Client: The target is a MAE-28990/MAE-18760-like HEPN domain-containing protein from Pseudomonadota: MRAIIADLEDREYSIRRLLDHVDEVSEVRGKIDVIVVLKSTVFISLYNNVEATVYAVIEKIHDLASSLEYDELIQPLKTKTLRYSFGKTAGAFMLDPQRVVLEEHALRSSNARFPTLSDYLRRQSLFSGNVDARKLNVIGISYGMPKLLFSKFNAEHMLWVKNKRNKIAHGEQSMSDGGQGLKTLDLRRASDSVSIILREFIAASDLYLKNRAYHKASLSHQASVRQVSSQDQLA

The starting design is a 77-residue minibinder: MDVEKFLEKTKDFSKENLKAFIEILKGKVNVYAAIALPSDEDGDIDLDDLSDDEFDRQYEENVAGVEELIEKLEARL

How does it sit?

Consultant: All structures and outcomes here are computed, not measured. The binder's first two helices gather around target Pro97 and Val101. A binder loop and helix 3 reach target Arg134, with salt bridges there and to target Arg83, Lys147 and Lys162.

Client: Binder Val31, in helix 2, rests against target Ser142. Does Val31 to Asn reduce predicted binding?

Consultant: Yes, it reduces it, and no reliable pose emerges. A polar amide probably suits this spot less than valine's compact, nonpolar branch.

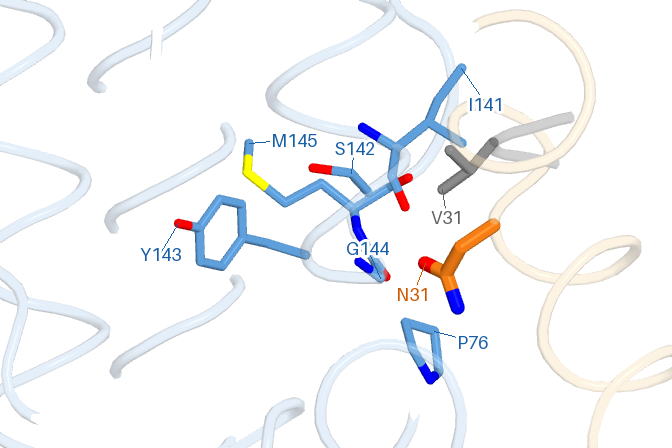
Val31 to Asn, overlaid on the earlier pose, with the old side chain gray, the new one orange and target residues, including Pro76, Ile141 and Ser142, blue. Here and below, any dashes link polar atoms that lie close in one sampled model; some don't hold up in repeat predictions, and the text doesn't count them.

Client: Binder Glu23, in helix 2, grazes target Gln75. In which direction does Glu23 to Lys push predicted binding?

Consultant: Downward, leaving the binder's placement uncertain. Losing the negative charge may matter, though so faint a contact explains little.

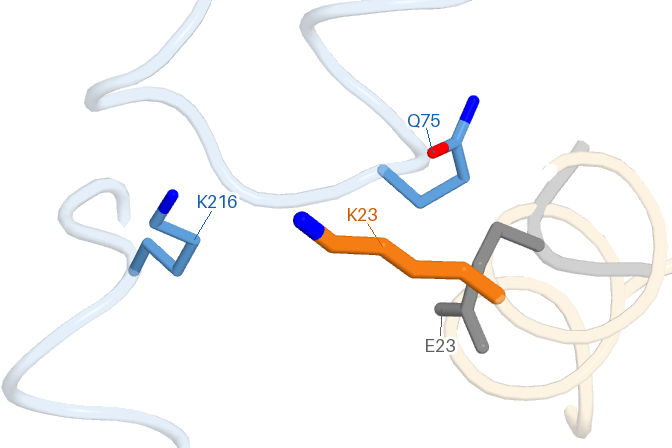
Glu23 to Lys, with target Gln75 and Lys216.

Client: True or false: with that same Glu23 changed to Val, the binder is no longer predicted to bind as well as the running best.

Consultant: True, it is expected to bind less well, again without a dependable pose. Both replacements remove glutamate, suggesting that its charge or its support of the helix helps.

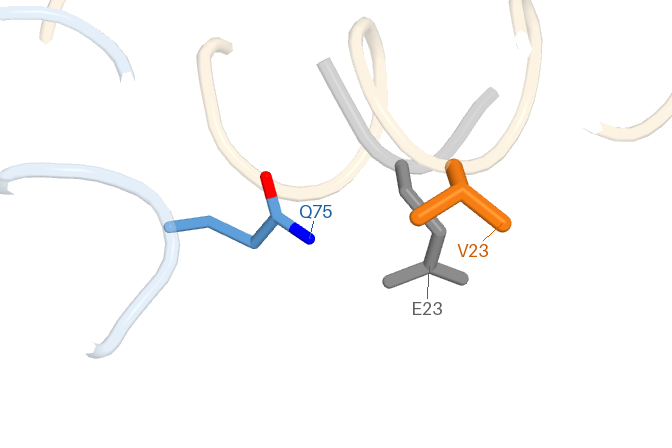
Glu23 to Val, with target Gln75.

Client: Binder Leu25, in helix 2, has no consistent target contact. Assess whether Leu25 to Lys damages modelled binding.

Consultant: It does; predicted binding suffers, and the binder cannot be placed with confidence. Contacts don't explain this, but a charge could disturb the binder's own packing.

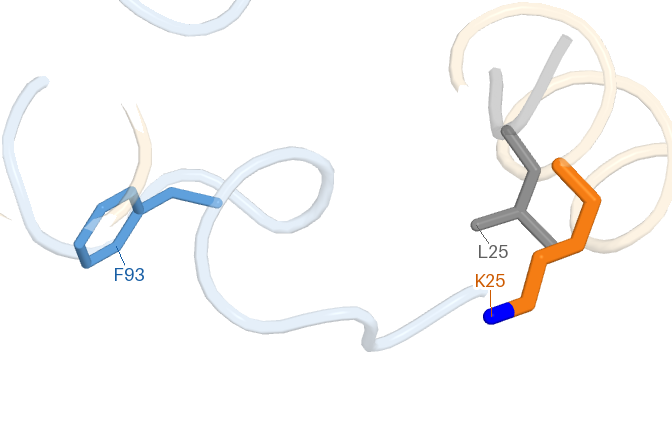
Leu25 to Lys, with target Phe93.

Client: Binder Asn30, in helix 2, brushes target Ile141. Would the Asn30 to Ser variant be expected to bind less well than the running best?

Consultant: No, comparable binding is predicted. The pose shifts, serine skims target Pro76 and Ile141, and binder Ile35 meets target Ala90. Either small polar residue seems adequate. The starting design remains the running best.

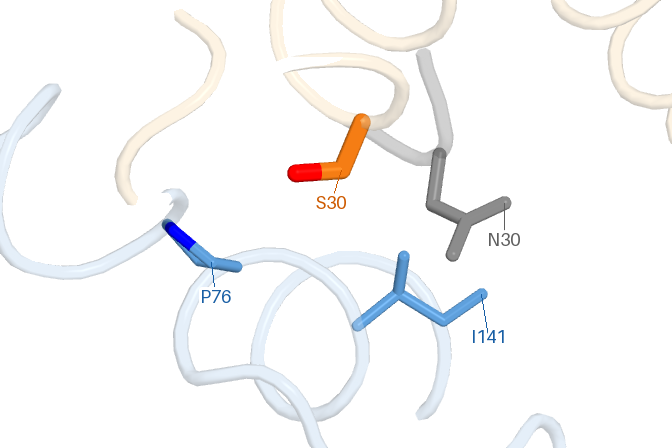
Asn30 to Ser, with target Pro76 and Ile141.

Client: Binder Asp52, in helix 3, forms a salt bridge with target Arg134. Does Asp52 to Phe reduce predicted binding?

Consultant: No, it increases it, and the mutation is carried forward. The ring lies against target Arg134, Ala155, Glu156 and Leu159, probably burying enough nonpolar surface to outweigh the salt bridge. The pose also shifts, bringing binder Lys28 to target Gln75 and Thr79, and binder Val31 to target Pro76.

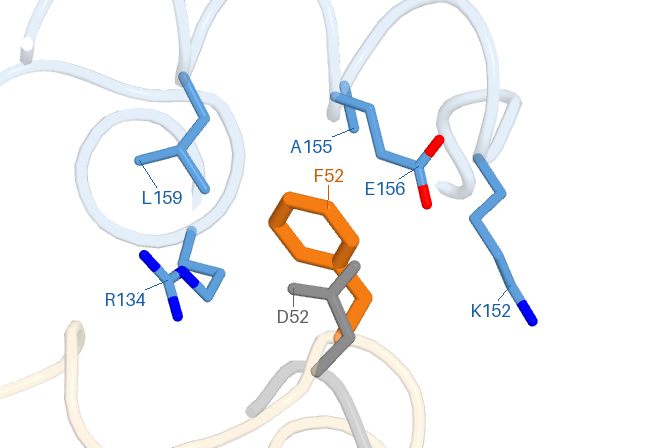
Asp52 to Phe, with target Arg134, Ala155, Glu156 and Leu159.

Client: Next door, binder Asp53 now forms a salt bridge with target Lys152. In which direction does Asp53 to Asn push predicted binding?

Consultant: Downward, so aspartate stays. Asparagine makes only a hydrogen bond to that lysine. Binder Ile24 also loses target Val100, and binder Asp48 loses a salt bridge to target Arg134, so the cost may be spread across the interface.

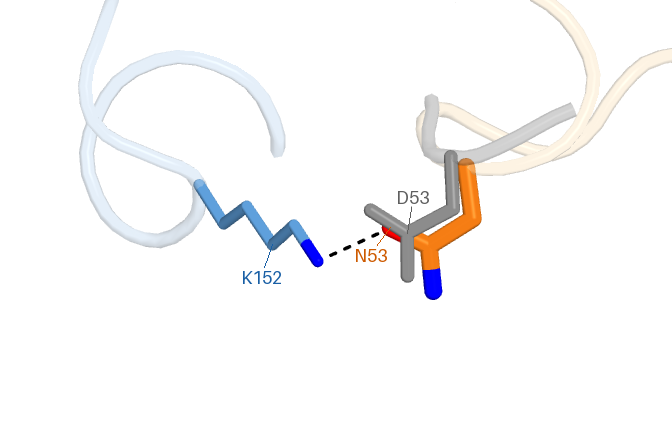
Asp53 to Asn, with target Lys152.

Client: Binder Lys28, in helix 2, touches target Gln75, Thr79 and Phe93, hydrogen bonding to Thr79 and the Gly91 backbone. True or false: with Lys28 to Asn, predicted binding falls below the running best.

Consultant: False; it is predicted to bind far better, and this becomes the running best. Asparagine keeps the Gln75 contact and the Thr79 hydrogen bond. Binder Tyr32 bonds to the backbone of target Met94, and binder Ile35 settles against that methionine. Binder Phe6 moves from target Met94 to Leu95, while binder Phe21 and Leu25 leave target Phe93. The shorter side chain may let the helix seat better.

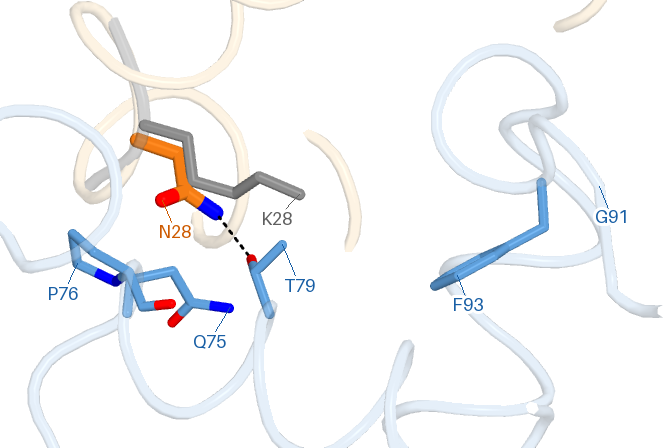
Lys28 to Asn, with target Gln75, Thr79, Gly91 and Phe93.

Client: Binder Ile24, in helix 2, lies against target Val100 and Glu104. Assess whether Ile24 to Lys damages predicted binding.

Consultant: It doesn't; modelled binding is stable. Lysine keeps Val100, forms a salt bridge with Glu104 and hydrogen bonds to target Gln75, while binder Val31 reaches target Met94. The polar bonds may only repay the cost of shedding water. Isoleucine stays.

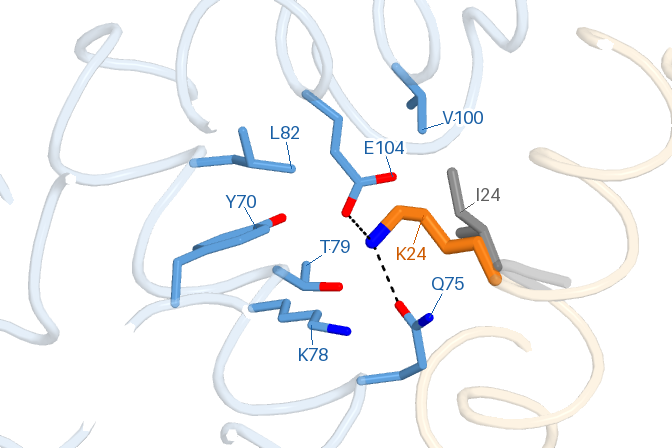
Ile24 to Lys, with target Gln75, Val100 and Glu104.

Client: Binder Gly43, in a loop, makes no lasting target contact. Would the Gly43 to Met variant be predicted to bind less well than the running best?

Consultant: No, similar binding is expected. The pose moves, but methionine finds no regular partner, which probably explains why it adds nothing. Glycine stays.

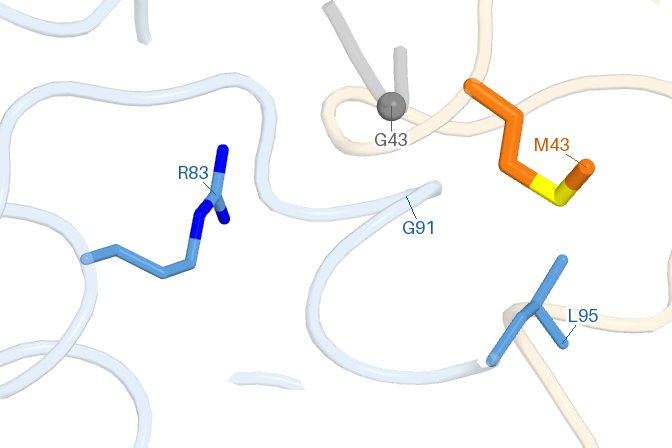
Gly43 to Met, with target Arg83, Gly91 and Leu95.

Client: Binder Gly27, in helix 2, just reaches target Gln75 and Pro76. Does Gly27 to His reduce computed binding?

Consultant: No, predicted binding holds. Histidine leans on Gln75, apparently finding room but little benefit, and this step is not kept.

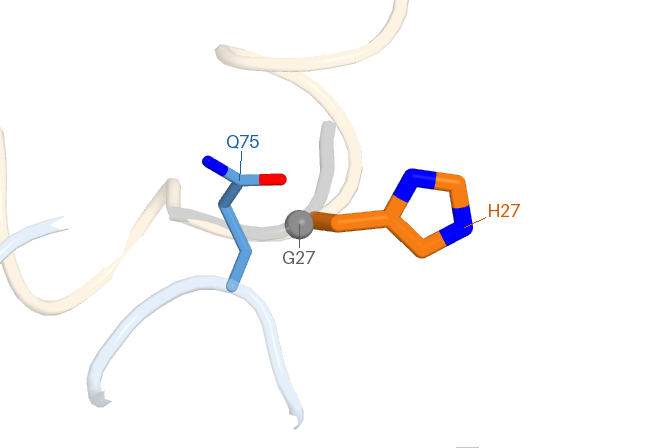
Gly27 to His, with target Gln75.

Client: Binder Phe6, in helix 1, sits against target Leu95 and Pro97. In which direction does Phe6 to Asp push predicted binding?

Consultant: Nowhere; it stays put. The aspartate and binder Met1 meet target Phe93, and binder Phe13 gains target Val101. Binder Lys9 switches its hydrogen bond from the backbone of target Leu95 to that of Met94, which binder Tyr32 releases. This rearrangement may compensate for the missing ring. Phenylalanine stays.

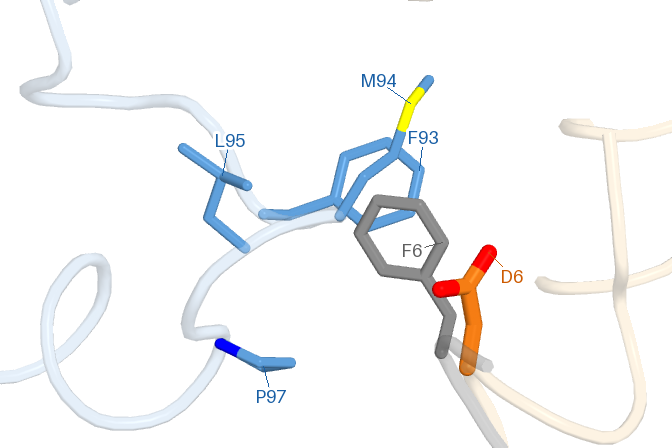
Phe6 to Asp, with target Phe93, Met94, Leu95 and Pro97.

Client: Binder Ile35, in helix 2, contacts target Met94. True or false: with Ile35 to Phe, predicted binding no longer reaches that of the running best.

Consultant: False; it is expected to bind better, and the mutation is kept. The ring spans target Arg83, Ala90, Phe93 and Met94, plausibly covering a patch too broad for isoleucine. Binder Tyr32 gains target Phe93 but loses its hydrogen bond to Met94, and binder Gly43 bonds backbone to backbone with target Gly91. Binder Phe6 returns from target Leu95 to Met94, and binder Ile24 leaves target Val100.

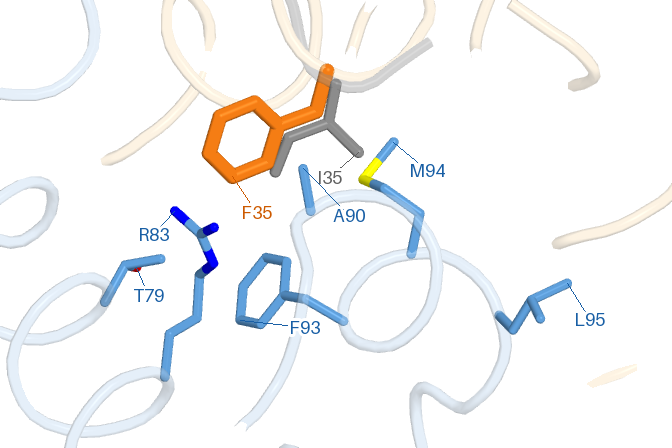
Ile35 to Phe, with target Arg83, Ala90, Phe93 and Met94.

Client: Binder Asp48, in a loop, forms a salt bridge with target Lys162. Assess whether Asp48 to Gln damages predicted binding.

Consultant: It doesn't; computed binding is stable. Glutamine loses the bridge and only grazes target Arg134, suggesting that the charge pair contributes little. Aspartate stays.

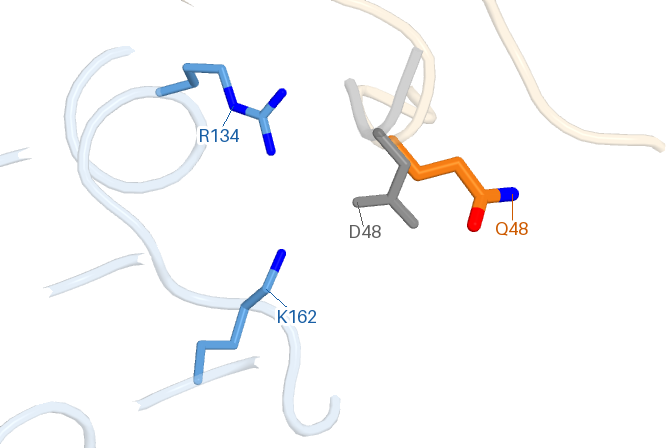
Asp48 to Gln, with target Arg134 and Lys162.

Client: Binder Asp53, in helix 3, now has only slight contact with target Lys152. Would one anticipate a drop in predicted binding with Asp53 to Ala?

Consultant: No, comparable binding is expected, and the running best stands. Alanine makes no persistent target contact. The salt bridge present before the asparagine step has already faded, so there may be less to lose.

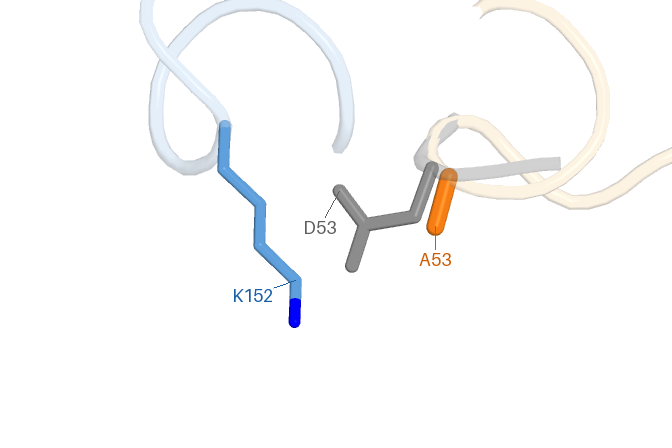
Asp53 to Ala, with target Lys152.

Client: Which design is best overall?

Consultant: The one combining Asp52 to Phe, Lys28 to Asn and Ile35 to Phe, predicted to bind far better than the start: MDVEKFLEKTKDFSKENLKAFIEILKGNVNVYAAFALPSDEDGDIDLDDLSFDEFDRQYEENVAGVEELIEKLEARL

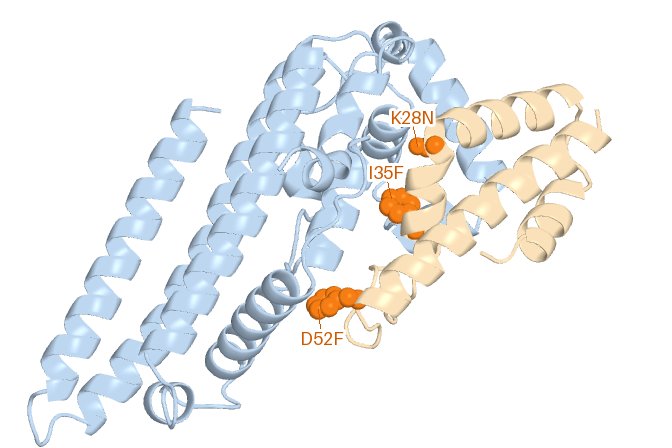
The final complex, with the target pale blue, the binder pale orange and side chains that differ from the start as orange spheres.

Client: What does this target want from a binder?

Consultant: The predictions favor phenylalanine at binder position 52, against target Arg134 and Leu159, and at binder position 35, against target Phe93 and Met94. At binder position 28 they strongly favor asparagine over lysine, a shorter polar residue that still hydrogen bonds to target Thr79. Around these, binder Phe13 and Phe21 cover target Pro97, and the binder's loop backbone bonds to target Gly91 and Arg134.

Binder positions 6, 24, 27, 30, 43 and 48 tolerate the replacements tried, and an added salt bridge need not improve predicted binding. The predictions favor keeping binder Glu23, nonpolar residues at 25 and 31, and Asp53 where it pairs with target Lys152. They also argue against changing a residue merely because it has little contact with the target.